# Designing a minibinder against a Rap1a immunity protein

The target was a Rap1a immunity protein domain-containing protein from an unclassified Sphingomonas.

Target sequence: MSVGTFLTRADALKAQGIGAMLSPEFAALRDEAKAATRQLRAEDEARRAAGKRPIACVPEGSSVGIMKMLDGLNALSPAEKKQPLKDGYARVLAKRYPCG

Starting binder: SVEEERRELLRVLREALEDGEGREEEIVRRFERVARRLLRHGERYRREVLRAIAALIFILESEPARRALERFRREVLS

Predicted starting complex, target first:
Amino acid sequence: MSVGTFLTRADALKAQGIGAMLSPEFAALRDEAKAATRQLRAEDEARRAAGKRPIACVPEGSSVGIMKMLDGLNALSPAEKKQPLKDGYARVLAKRYPCG
Amino acid sequence: SVEEERRELLRVLREALEDGEGREEEIVRRFERVARRLLRHGERYRREVLRAIAALIFILESEPARRALERFRREVLS
């Protein structure tokens, strides 16, 4: 799923009102976000094992709330919005939690 | 009533989504009270409560709040 598609689906859910948070559509979107986060965590673990700089330095047990993530994803360039959701998440997290 | 509890549940979710920063522990406490009241009306509300727990874990940034919700989820499932 691209960043752009994720944003479109998130906008559609926001338009439905707060009850949409209990819907299967919200659960599906949440699962996409969780998959992106898991993929990034696995990549950072692999980088650390290889002695490489991680993508971002997120404090253990911390995360960006979905509203702040959506703001970050919306601010990405059109080219970045065509990329997989994982790559958009990586960009937002790297900006928010730099390793230096 | 059940309807009043459901309305309060949605209000808690809205507050978490729109104005949750710095208030996560308060929001979780309110949620757990509402959820327990809903569950007293019957097991048929368990799925709705579990969906709301998952939504709150997803949108709240506070690790203590998330851990409290994960403990509560285990309680609801047991």
């Amino acid at each position: 799923m691209s960043v752009g598609t994720f944003l479109t689906r998130a906008d559609a859910l926001k338009a439905q009102g707060i009850g949409a948070m209990l819907s299967p559509e919200f659960a599906a979107l949440r699962d996409e976000a969780k998959a992106a986060t898991r993929q990034l965590r696995a990549e950072d673990e692999a980088r650390r094992a290889a002695g490489k700089r991680p993508i971002a330095c997120v404090p253990e047990g911390s995360s960006v709330g979905i509203m702040k993530m959506l703001d970050g994803l919306n601010a990405l360039s059109p080219a970045e919005k065509k990329q997989p959701l994982k790559d958009g998440y990586a960009r937002v997290l790297a900006k928010r939690y730099p390793c230096g | 009533s059940v309807e009043e509890e459901r309305r309060e549940l949605l209000r808690v979710l809205r507050e978490a989504l729109e104005d949750g920063e710095g208030r996560e522990e308060e929001i979780v406490r309110r949620f757990e009270r509402v959820a327990r009241r809903l569950l007293r009306h019957g097991e048929r509300y368990r799925r709705e409560v579990l969906r709301a727990i998952a939504a709150l874990i997803f949108i709240l940034e506070s690790e203590p709040a998330r851990r409290a919700l994960e403990r509560f989820r285990r309680e609801v499932l047991s």

All structures and binding outcomes here were predicted computationally, and none was measured in an experiment.

## Helix contacts and the polar rim

The first candidate was L10->N/E63->R/R66->E. Binder L10 rested on target I18, while E63 touched target G61 and R66 hydrogen-bonded to target S63. These mutations made the binder far less sticky in the prediction, with no reliable pose. Polar asparagine may have covered I18 poorly, though the two charge reversals could also have contributed.

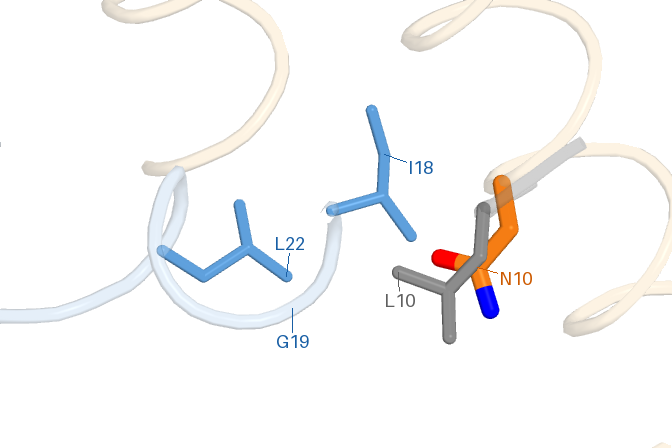
L10->N near target I18, G19 and L22, with the old side chain gray, the new one orange and target residues blue. Throughout, dashed lines are the polar contacts of just the one model drawn; only those that persist from model to model count as bonds in the text.

L13->Y/F58->M/R66->I changed that arginine along with L13, which contacted target I18, M21 and L22, and F58, which lay against target F26, R30, A33 and I66. The binder showed a large loss in predicted affinity and had no dependable placement. Tyrosine may have crowded one nonpolar patch while methionine left the other underfilled.

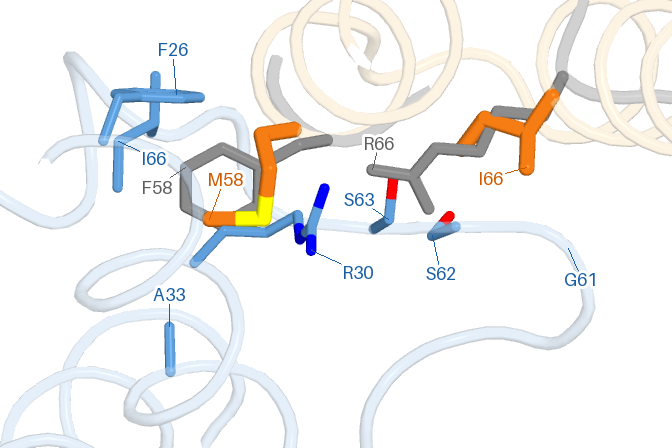
F58->M/R66->I with target F26, R30, A33, S63 and I66.

E21->Y/R66->Q replaced the binder's salt bridge partner for target K68 and its hydrogen bond donor to target S63. This lowered predicted affinity, so the starting binder remained the working design. Both new residues only grazed those partners. Binder A54 gained contact with target R30, but binder E61 lost its hydrogen bond to the target's G65 backbone. The polar contacts apparently went without adequate compensation.

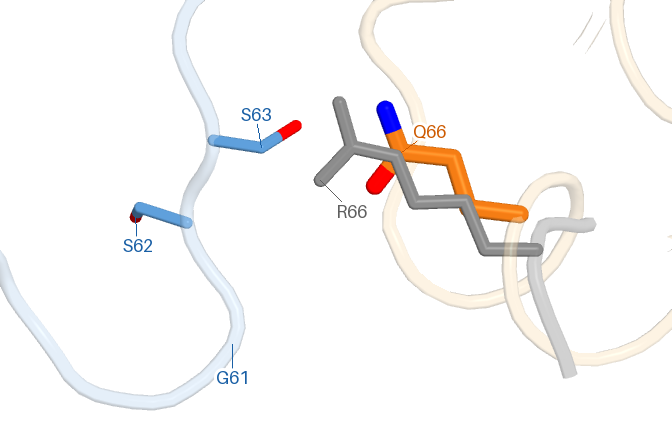
R66->Q beside target G61, S62 and S63.

In R33->E/E48->I/E61->R, binder R33 had no stable target contact and E48 leaned on target L22. E61 touched target V64, hydrogen-bonded to the G65 backbone and formed a salt bridge with K68. The variant was a better predicted binder and became the working design.

I48 kept the L22 contact, E33 stayed clear of the target, and R61 only brushed target S63, V64 and G65. The binder's E21 salt bridge and R66 hydrogen bond also disappeared, so these polar links were dispensable here. Isoleucine plausibly suited the nonpolar L22 better than glutamate had, although no mutation was tested alone.

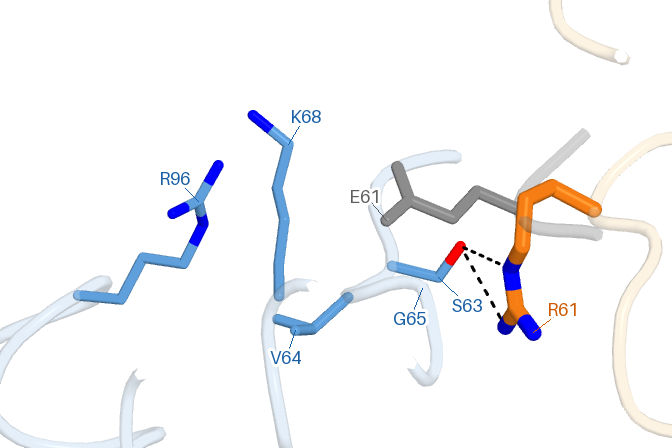
E61->R near target S63, V64, G65 and K68.

## The faces around target M21 and F26

L10->E/Y45->H/F58->I altered the binder's leucine on target I18, a tyrosine with no lasting contact, and the ring beside target F26. Predicted binding was much worse, and no credible complex formed. A charge next to I18 and the loss of a broad, flat ring were both possible causes.

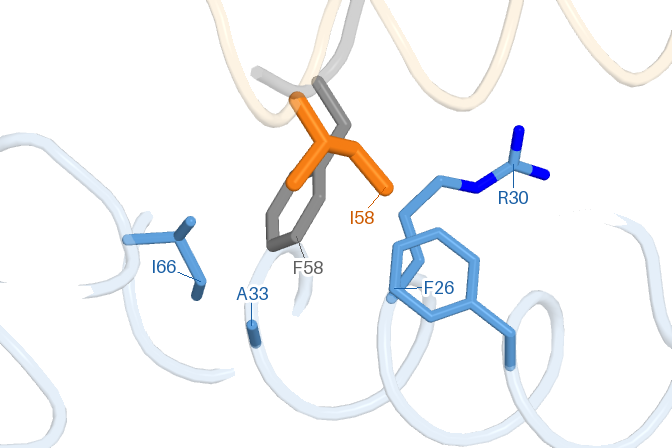
F58->I among target F26, R30, A33 and I66.

G20->P/A54->E/I59->V involved a binder loop glycine without steady contacts, an alanine skimming target R30 and an isoleucine against target M21. Predicted recognition of the target improved, and all three mutations entered the working design.

V59 still met M21, and binder A55 gained contact with it. P20 made no stable contact, and E54 only skimmed R30. Proline may have stiffened the loop, glutamate may have complemented the arginine's charge, or the smaller valine may have let the helix settle closer.

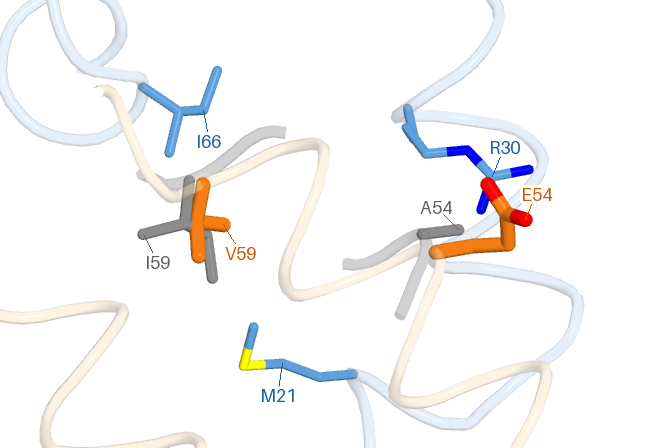
I59->V/A54->E with target M21, R30 and I66.

L17->A/R74->E shortened a binder leucine lying on target M21 and M67 and reversed a charge that had no regular target partner. The pair left the binder less sticky in the model than the working design. A17 scarcely reached target I18, M21 or M67, suggesting that a methyl group was too short to cover this nonpolar surface.

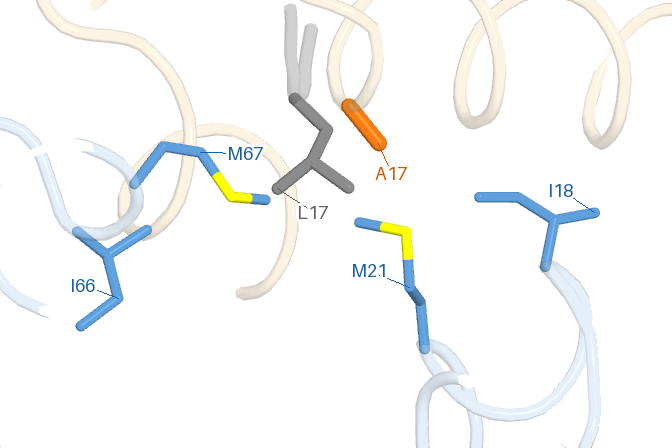
L17->A facing target I18, M21, I66 and M67.

A55->L/F58->Y enlarged two binder residues. A55 sat against target M21 and F26, and F58 now contacted target F26, R30, A33, K34 and I66. Predicted affinity fell steeply, leaving no trustworthy pose. Leucine may have overfilled the alanine's space, or tyrosine's hydroxyl may have been buried without a partner.

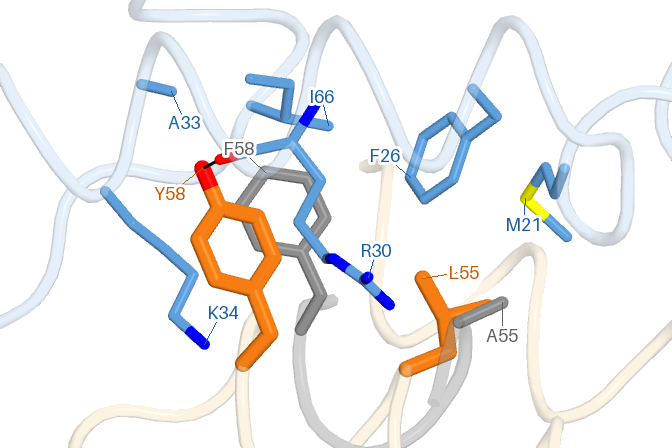
F58->Y/A55->L with target M21, F26, R30, A33, K34 and I66.

L17->M/F58->H revisited the binder's contact with target M21 and M67, together with the same ring. It sharply lowered computed affinity, and the binder's position became uncertain. Methionine was a fairly conservative substitute, so suspicion fell more on histidine, which is aromatic but smaller and more polar than phenylalanine.

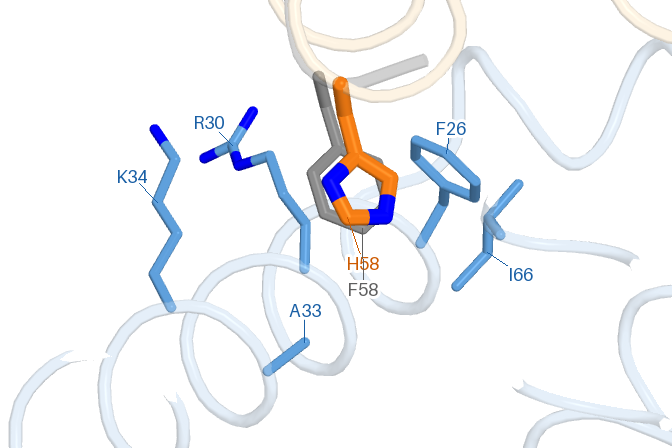
F58->H among target F26, R30, A33, K34 and I66.

L13->V/R14->N/F58->E changed F58 along with binder L13, on target M21 and L22, and binder R14, on target I18. This variant was a far worse predicted binder, with no convincing pose. The shorter residues probably covered less of the target. Glutamate might have paired with target R30 or K34, but it also brought a charge toward nonpolar F26 and I66.

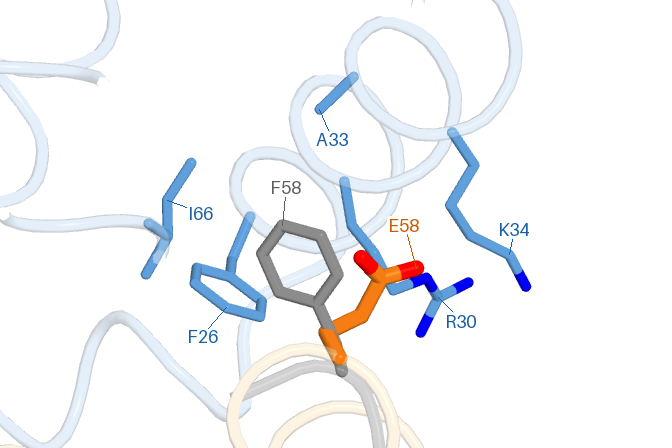
F58->E, laid onto the earlier design's pose, with target F26, R30, A33, K34 and I66.

## Outer positions and the central ring

R30->E/F58->I/R61->I combined a mutation at the binder's own R30, which had no steady contact, with changes to F58 and to R61, then resting on target S63. Modelled binding was much worse, and the complex could not be placed reliably. Isoleucine kept position 58 hydrophobic, so the ring's shape may have mattered as well, though the other mutations clouded that inference.

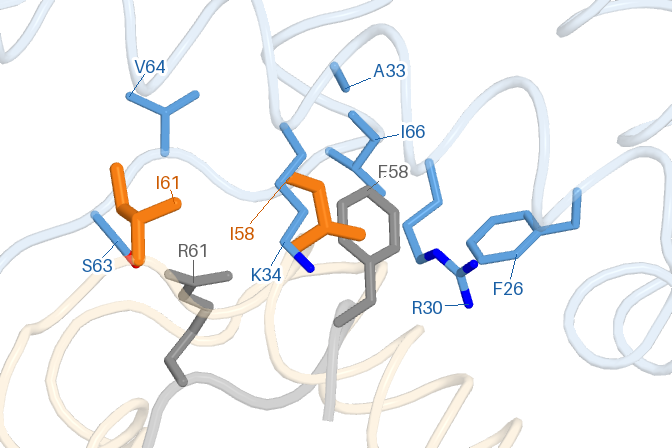
F58->I/R61->I with target F26, R30, K34, S63, V64 and I66.

V12->I/R47->E changed two binder residues that had no consistent contact with the target. Predicted recognition improved over the working design, and both were carried forward. Neither new side chain made a steady contact, so the interface did not explain the gain. An effect on the binder's own packing or charge was possible.

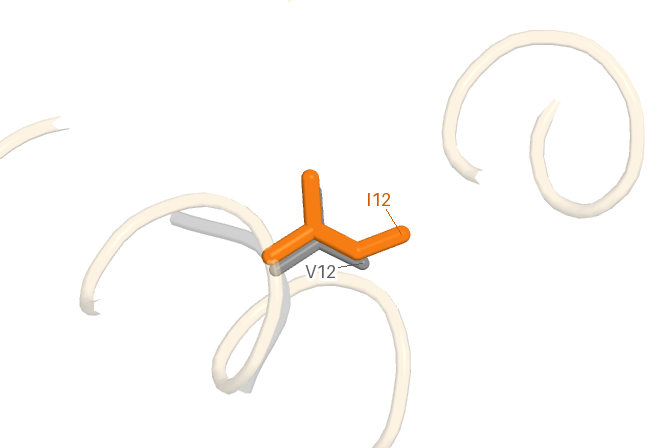
V12->I, with no target residue close enough to be drawn.

L17->A/I57->P/F58->I altered the binder's leucine on target M21 and M67, an isoleucine without stable target contacts, and the ring next to it. The model rendered this binder far less sticky and found no reliable pose. L17->A had appeared earlier in a candidate that kept its pose, which pointed toward the missing ring or the proline, a residue that tends to break helices.

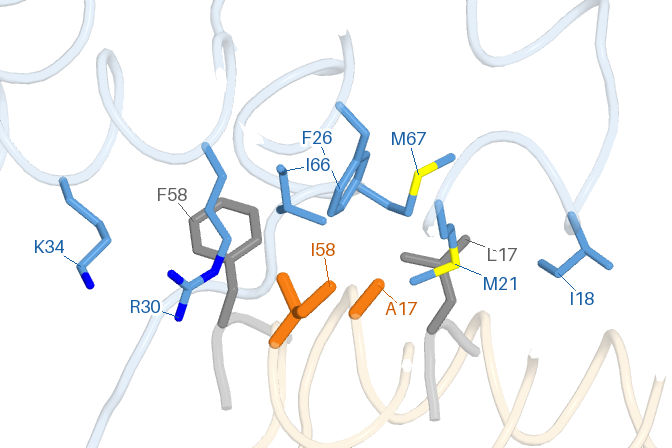
F58->I/L17->A with target I18, M21, F26, R30, I66 and M67.

## Around target I18 and L22

L13->W/R14->K/R51->L targeted the binder's contacts with target I18, M21 and L22. Binder R51 lay along target L22 and P24 and hydrogen-bonded to the L22 backbone. The candidate suffered a large loss in predicted affinity and lacked a clear placement. Leucine could not supply that hydrogen bond, and tryptophan may have been too bulky for position 13.

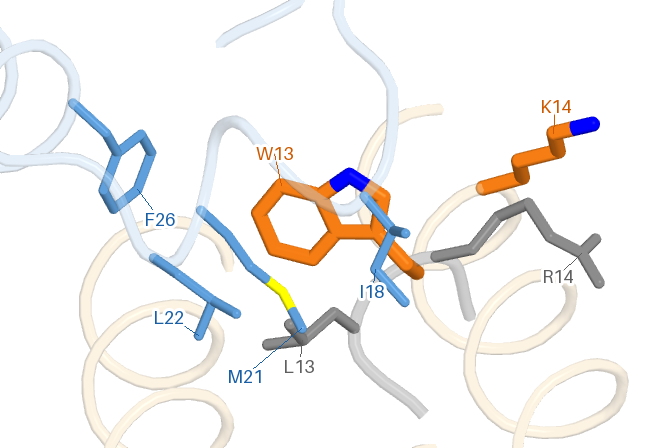
L13->W/R14->K beside target I18, M21, L22 and F26.

L10->A/A52->F/R61->Y changed binder L10, on target I18, and two lighter contacts: A52 near target L22, and R61 near target S63, V64 and G65. It greatly reduced predicted affinity, with no dependable complex. Alanine may have left I18 exposed, as the other replacements of L10 may have done, while either new ring could have caused crowding.

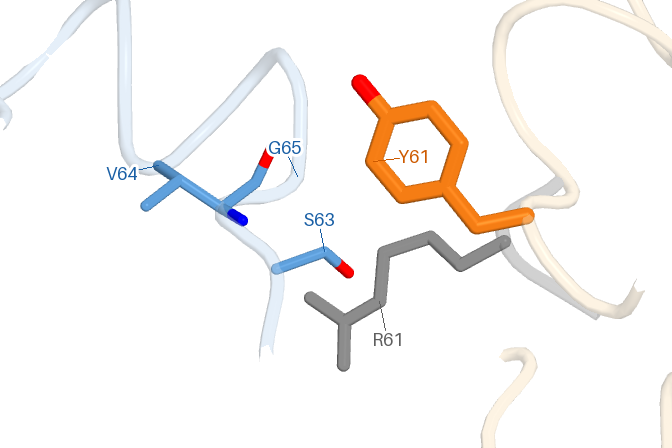
R61->Y, laid onto the earlier design's pose, near target S63, V64 and G65.

R51->K/A55->I/V59->T changed three residues on the binder's third helix: the arginine bonded to the target's L22 backbone, the alanine against target M21 and F26, and the valine on M21. The variant was a much poorer predicted binder and had no credible pose. Lysine may have missed arginine's bonding geometry, isoleucine may have pushed the surfaces apart, and threonine added polarity beside M21.

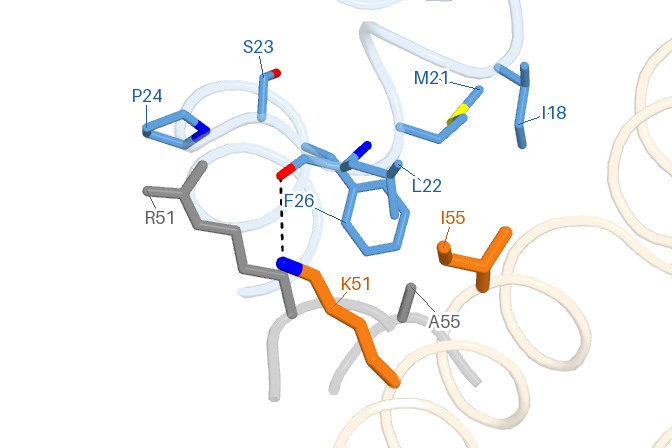
A55->I/R51->K with target I18, M21, L22, P24 and F26.

## What the target wants

The best design carried V12->I/G20->P/R33->E/R47->E/E48->I/A54->E/I59->V/E61->R. It was predicted to bind far better than the starting binder, and its interface was modelled with confidence.

Final binder: SVEEERRELLRILREALEDPEGREEEIVRRFEEVARRLLRHGERYREIVLRAIEALIFVLRSEPARRALERFRREVLS

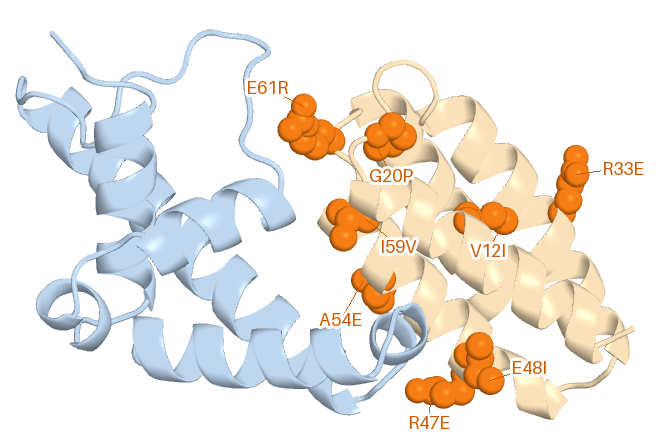
The final complex, with the target pale blue, the binder pale orange and side chains that differ from the start as orange spheres.

The predictions favored a mostly nonpolar interface built from the binder's first and third helices. On the first, leucines at 10, 13 and 17 covered target I18, M21, L22 and M67, with R14 also resting on I18. On the third, they favored phenylalanine at 58 against target F26, R30, A33, K34 and I66, a small alanine at 55, and aliphatic residues at 48 and 59 against target L22 and M21. Binder R51 supplied a hydrogen bond to the L22 backbone, and E54 lay against target R30. The starting polar links to target S63, G65 and K68 were not required.

The predictions argued against replacing binder F58 or R51, enlarging A55, resizing L13, shortening L10 or L17, or putting polar groups at position 10. Every candidate that changed F58 lost its pose, making that the best-supported warning. Because mutations always came in groups, each preference for a single position remained an inference.